# Substitutions in a nanobody against a cyclic phosphodiesterase-like protein

The target was a cyclic phosphodiesterase-like protein from Verrucomicrobiota.

Target sequence: MTEHDPTAVLAYWLIPAEPTRSFFSSLIKELSERFDAPLFEPHLTIYSTSKGDQDAAEVLGRTFSVCEPFRLTVRDIEHSDELTKTLFVQFEPDRRLSEASDALRRASDRIDEYELNPHLSLIYQKIDPAVKSEVANSITLPFAEVTFDLAKAIVSPAQIKSRKDVEAWRVLAARPLRPHQVQ

Starting nanobody, numbered sequentially along the chain: QVQLVESVGGLVQPGDSLRLSCAASGPNLDDYSFAWFRQVPGKEREFVSHIYPQGFTKYADSVEGRFTISRDSAKRTVYLQMNTLAPEDTAAYYCAAHVELLFSPKVEGYWGSWGQGTLVTVSS

Backbone model:
Amino acid sequence: MTEHDPTAVLAYWLIPAEPTRSFFSSLIKELSERFDAPLFEPHLTIYSTSKGDQDAAEVLGRTFSVCEPFRLTVRDIEHSDELTKTLFVQFEPDRRLSEASDALRRASDRIDEYELNPHLSLIYQKIDPAVKSEVANSITLPFAEVTFDLAKAIVSPAQIKSRKDVEAWRVLAARPLRPHQVQ
Amino acid sequence: QVQLVESVGGLVQPGDSLRLSCAASGPNLDDYSFAWFRQVPGKEREFVSHIYPQGFTKYADSVEGRFTISRDSAKRTVYLQMNTLAPEDTAAYYCAAHVELLFSPKVEGYWGSWGQGTLVTVSS
């Protein structure tokens, strides 16, 4: 795709560490095949804003220059009628994550507050509510906590309304999160 | 189509260790979950342990801390290391395989492929 949406947003994602990333990727693939939905990388959006002239790699570097991986507690599997929250893993609130979200906002020279709801989507598709509830109940996560060790900057359409919007996501930059030795 | 063959079990004393193996054959084995179930005569098969394709493991409460499930992809083999065996562990042990993640792993009926079973006897 050589053209981009002039109203695009710049989204900042955290990516699960292995082996959890592979588990979510496999679950997303299975749901995608069952419900004819697009494939995507498992991610948690920390912040998003209108895309302008920002240097996404520079923003990531400033925000995550000395940053340990995030460890988030799984609350439950939730679902809704909203396409961007079709079926997802909900995480408990985390102070470090909220601070990182605000740091991304400041590094982007934005004033408008971003309402962080830490979640990881498993599918983007319209699904009959009764079927969706049954699927949610059939998911067993073999972990209670997820470590996120990679941050990415993504160009996204301003609204996600269909498969083509999900498939339009492009990675602009990525930065690993690494523990630092205290000496 | 996945085929499973358990190793020969054994007769051991309480407190002993024993390792079972399950040789697996078929296409795309790396995509499969594997489990061990066991059955005391006259009772239903009960869940023992499960290993996911990504390496996560789950155990029944009665064996957690004593049993370890593992796999060796190069040898196409799944193992159950059983430590601190007790008479209550006496059973026929079965290896099982399933490819989907959307299922109830503790329920016998959801597992698609089974071995023929192997007897483990723990006597005093």

Nothing here rests on binding measurements; every structure and every effect was predicted.

Variant 1. Q54T changed a CDR2 glutamine that lay against the target's S22 and F23 and hydrogen-bonded to its S26. One would expect this variant to bind far more weakly than the starting design. No reliable binding pose emerged. Threonine is polar too, but it was probably too short to reach the target's S26.

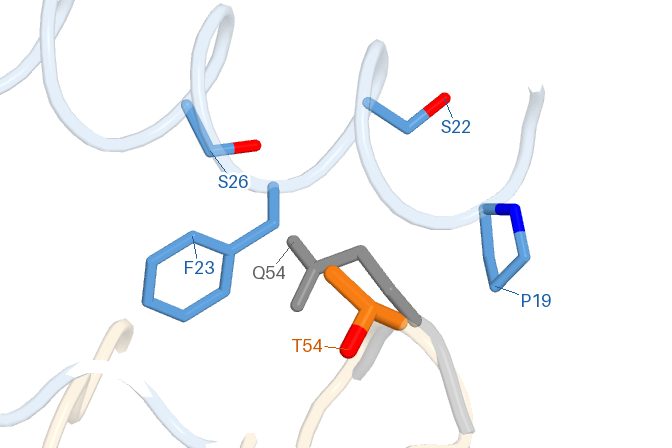
Q54T overlaid on the earlier design's pose near target P19, S22, F23 and S26, with the old side chain gray, the new one orange and target residues blue. In every panel, a dashed line is a polar contact in that particular model; the text counts only contacts that most of the models share.

Variant 2. F56R replaced a CDR2 ring that rested on the target's P19, T20, F23, P142 and F143. Introducing it sharply decreased predicted affinity, and the nanobody could not be placed with confidence. That patch of the target is largely nonpolar, so it likely suited a flat aromatic ring better than a flexible, charged side chain.

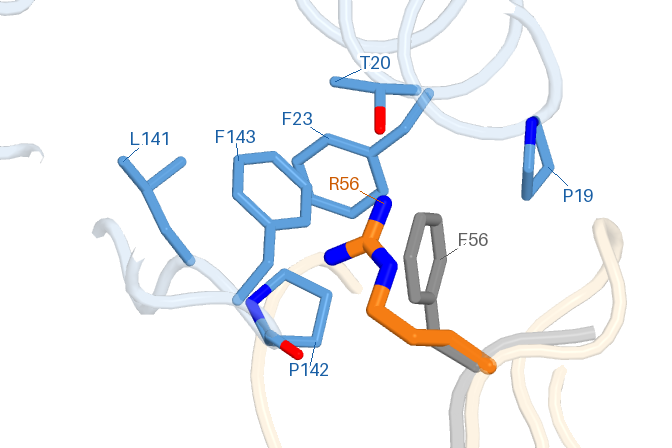
F56R overlaid on the earlier design's pose, with target P19, T20, F23, L141, P142 and F143.

Variant 3. F56V altered the same ring, while F103Y altered a CDR3 residue that only grazed the target's S138. The computed call for the pair was much worse, with no dependable pose. Valine is nonpolar but may have been too small to cover the patch, although the two substitutions could not be judged separately.

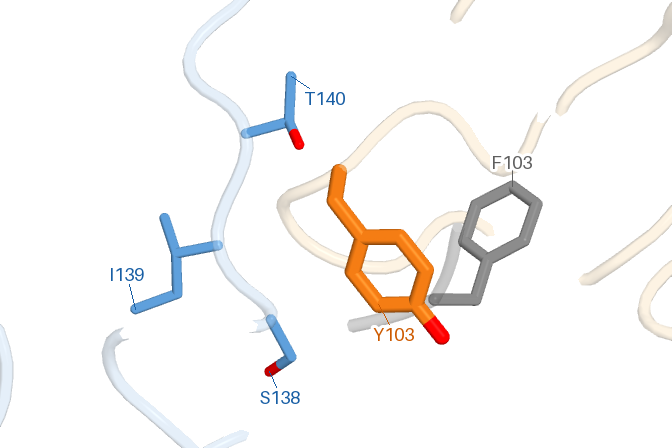
F103Y overlaid on the earlier design's pose, with target S138, I139 and T140.

Variant 4. L102N was combined with F103L, both in CDR3. The binder's L102 had nestled against the target's L27, E30, L31 and I139, with a backbone hydrogen bond to E30, while F103 brushed S138. One would expect this variant to bind more weakly than the starting design. N102 kept the backbone bond and the contact with target L27, and added hydrogen bonds to target S26 and E30. L103 took over the surface that L102 had covered. The extra bonds evidently did not make up for whatever this rearrangement cost.

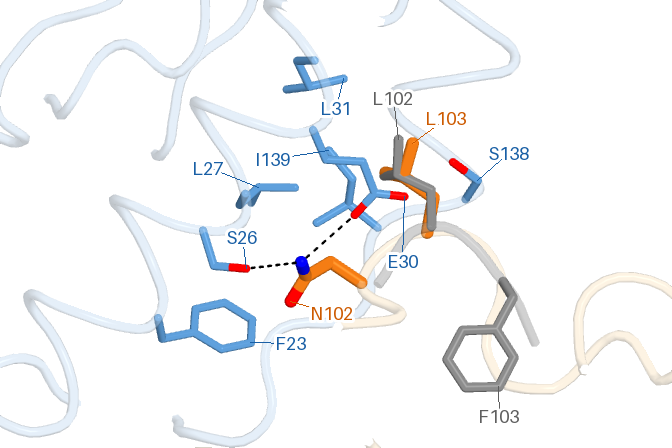
L102N and F103L, with target F23, S26, L27, E30, L31, S138 and I139.

Variant 5. F103L was tried alone, replacing the ring that skimmed the target's S138. Introducing it decreased predicted affinity. The leucine made the same marginal contact, but the binder's L101 lost its packing against target L27, and its L102 lost its packing against target E30. The substitution may therefore have unsettled its neighbors in the loop. It could also account for some of the loss in variant 4.

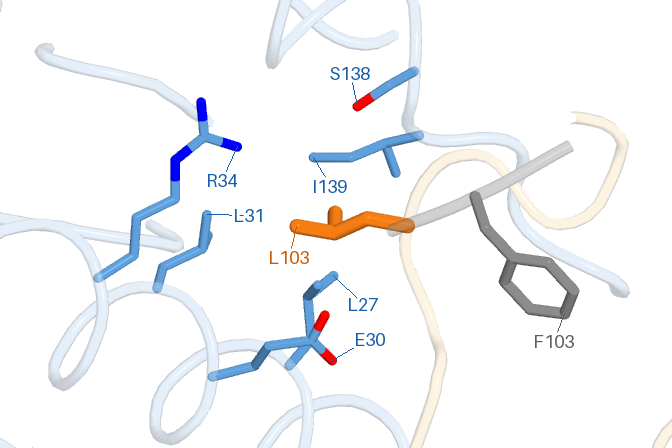
F103L, with target L27, E30, L31, R34, S138 and I139.

Variant 6. Y52G removed a CDR2 ring that lay on the target's F23 and P142, and E100D shortened a CDR3 glutamate pressed against the target's E30. The predicted verdict was far worse, and no trustworthy pose was found. Glycine left no side chain to pack, while aspartate preserved a negative charge at a position facing another. Either or both could have been responsible.

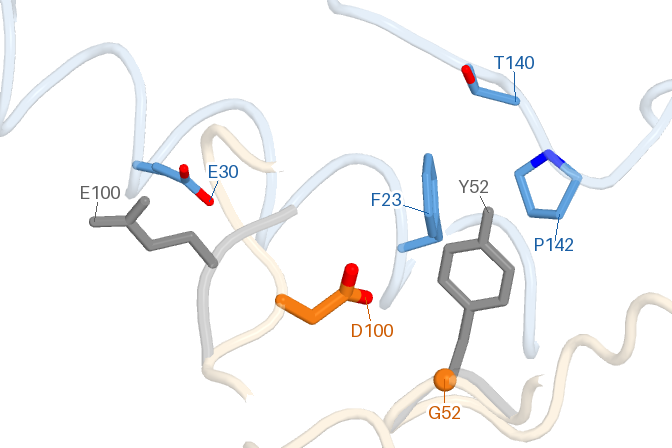
E100D and Y52G overlaid on the earlier design's pose, with target F23, E30, T140 and P142.

Variant 7. E100S changed only the glutamate beside the target's E30. One would expect this variant to bind more tightly than the starting design, and it became the best design so far. S100 hydrogen-bonded to target E30. The binder's F103 also gained a backbone-to-backbone hydrogen bond with target S138, while its L102 lost the backbone bond to E30. Relief of repulsion between the two carboxylates was the likely benefit.

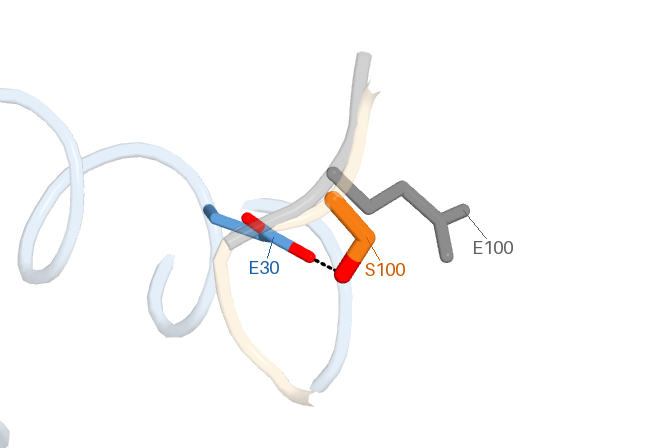
E100S, with target E30.

Variant 8. Y52K and F56L were made together on the E100S design. There, the binder's Y52 touched target F23 and P142 and hydrogen-bonded to the backbone of T140, while F56 covered the patch of P19, T20, F23, P142 and F143. Introducing the pair greatly decreased predicted affinity and left the pose uncertain. Losing both rings probably removed too much packing, though neither substitution was isolated.

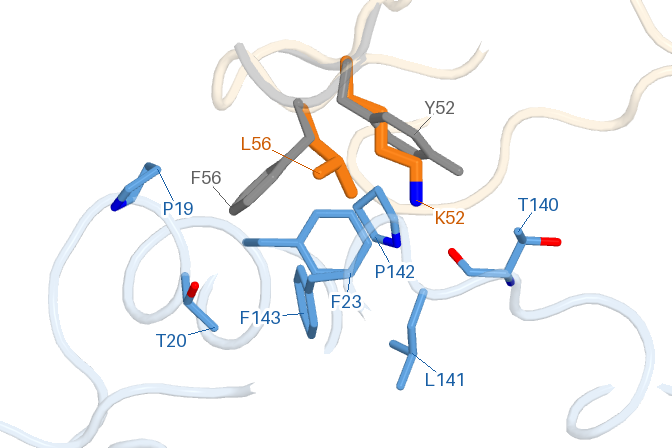
F56L and Y52K overlaid on the earlier design's pose, with target P19, T20, F23, T140, L141, P142 and F143.

Variant 9. S104K lengthened a CDR3 residue that made only glancing contact with the target's S138. The computed call was better, so it joined E100S in the best design so far. The lysine just reached the target's N137, at the end of a helix. So light a contact did not explain the gain.

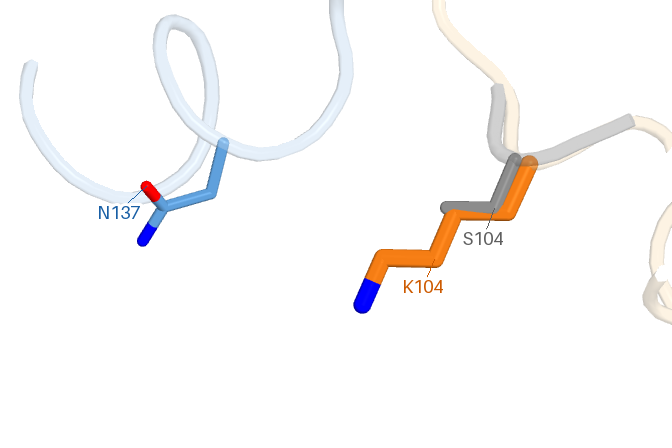
S104K, with target N137.

Variant 10. S100G removed the hydroxyl that hydrogen-bonded to the target's E30. One would expect this variant to bind about as tightly as the best design so far, which kept its serine. G100 hardly met target E30, but the binder's L102 regained its backbone bond to that residue. This suggested that losing the negative charge in variant 7 had mattered more than gaining serine's hydrogen bond.

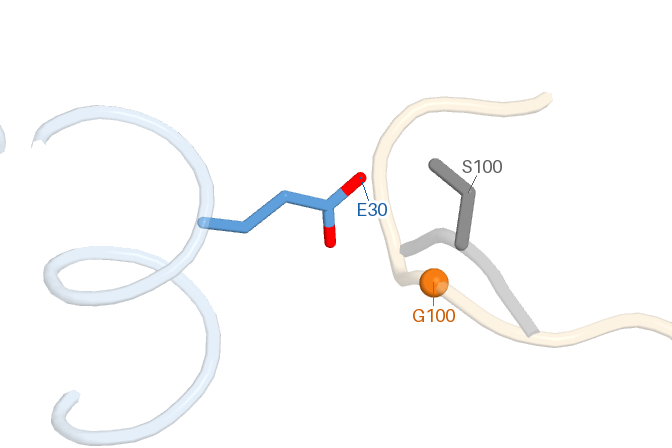
S100G, with target E30.

Variant 11. Y52R replaced the tyrosine that lay on the target's F23 and P142 and bonded to the backbone of its T140. Introducing it left predicted affinity essentially unchanged, and the tyrosine stayed. Arginine preserved the T140 bond and the P142 contact, although neither it nor the binder's F56 now packed against target F23. Its long chain and flat, hydrogen-bonding tip could apparently do much of tyrosine's job.

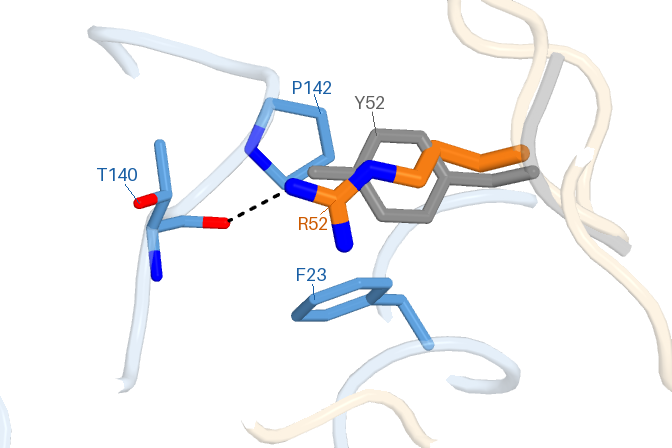
Y52R, with target F23, T140 and P142.

Variant 12. S33N changed a CDR1 residue with no lasting target contact, and F103G removed the side chain of a residue whose backbone bonded to that of the target's S138. The predicted verdict was better, and both substitutions were carried forward. N33 still made no stable contact, G103 kept the backbone bond, and the binder's F56 lost touch with target F23. The ring at 103 thus seemed unnecessary for that bond. The contacts did not explain the improvement, however, and neither substitution could be credited alone.

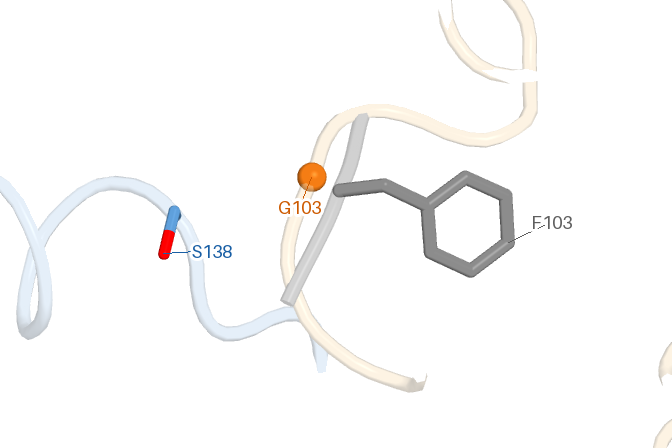
F103G, with target S138.

Variant 13. V99R changed a CDR3 valine that had no persistent contact with the target. One would expect this variant to bind roughly as tightly as the best design so far, so it was not retained. The arginine found no steady partner on the target either, which probably explained why so different a side chain mattered so little.

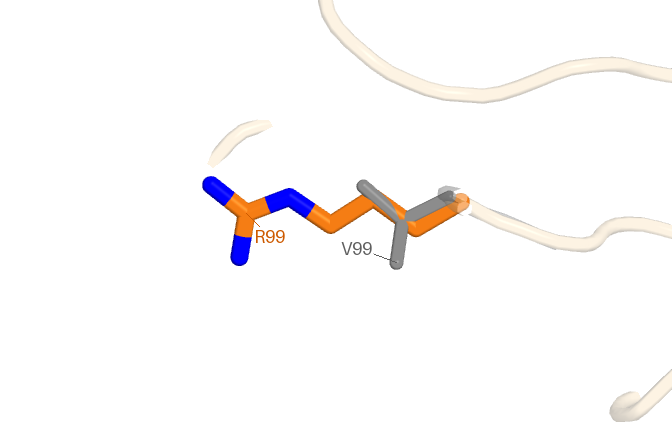
V99R, with no target residue close enough to be drawn.

Variant 14. Q54I replaced the glutamine that packed against the target's S22 and F23 and bonded to its S26. Introducing it severely decreased predicted affinity. Isoleucine still touched target S22 and F23 and added P19, but it could not hydrogen-bond to S26. Together with Q54T, this suggested a need for both reach and a polar tip. Threonine and isoleucine also branch close to the backbone, which may have fitted poorly here.

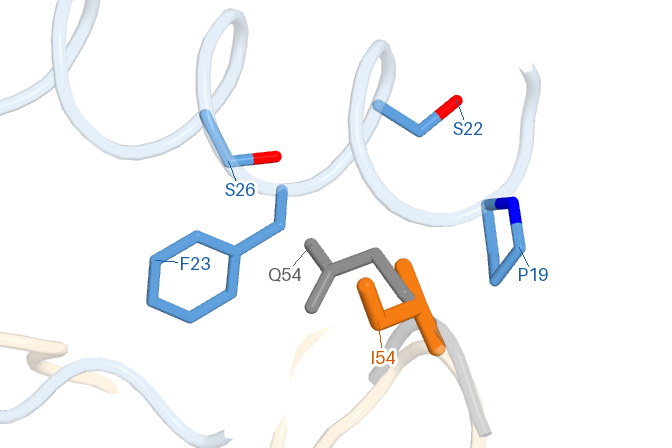
Q54I, with target P19, S22, F23 and S26.

Variant 15. K106G removed a CDR3 lysine that had no steady contact with the target. The computed call was no real difference, and the lysine was kept. Glycine likewise stayed clear of the target, so this side chain appeared to contribute little to the interface.

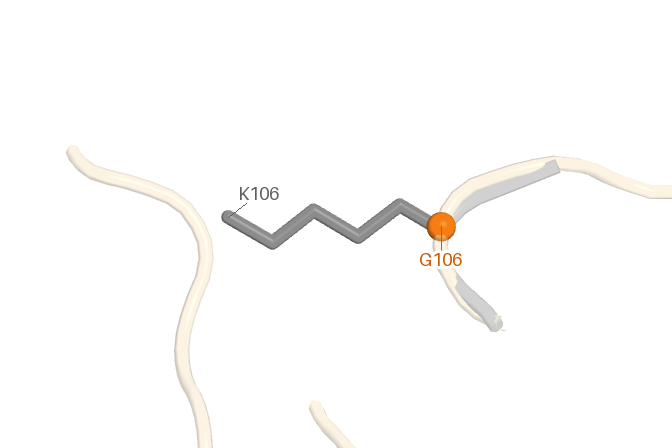
K106G, with no target residue close enough to be drawn.

The best design overall was variant 12, carrying S33N, E100S, F103G and S104K. It was predicted to bind far better than the starting design, with a confidently modelled interface. In its final model, the binder's K104 hydrogen-bonded to the backbone of target N137, and its K58 lay against target P142.

Final sequence: QVQLVESVGGLVQPGDSLRLSCAASGPNLDDYNFAWFRQVPGKEREFVSHIYPQGFTKYADSVEGRFTISRDSAKRTVYLQMNTLAPEDTAAYYCAAHVSLLGKPKVEGYWGSWGQGTLVTVSS

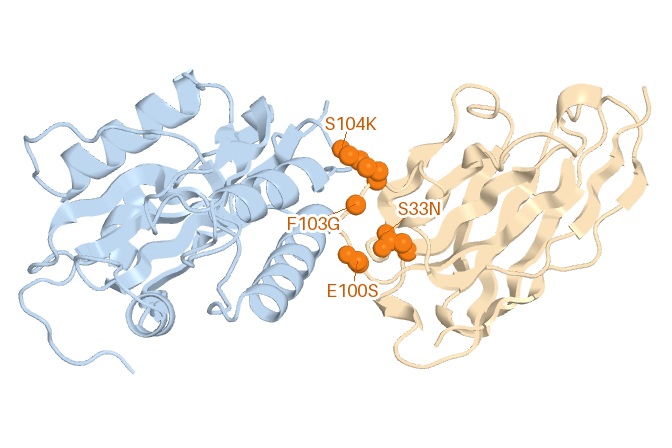
The whole final complex, with the target pale blue, the binder pale orange and the side chains that differ from the start as orange spheres.

In CDR2, the predictions favored an aromatic ring at binder position 56, over the target's P19, T20, P142 and F143. They favored glutamine at 54, reaching target S26, and tyrosine or arginine at 52, against target P142. Every variant that replaced Q54 or F56 fared far worse in the models, although F56 was changed alone only to arginine.

In CDR3, the predictions favored a small, uncharged residue at 100, facing the target's E30. The best design kept leucines at 101 and 102, which between them covered the nonpolar surface of target F23, L27, L31 and I139. It used the backbone of G103 to pair with target S138, and lysine at 104 to reach N137, while the substitutions at 99 and 106 made little predicted difference. The models argued against a negative charge beside target E30, leucine at 103, and trading the glutamine's hydrogen bond at 54 for extra nonpolar contact.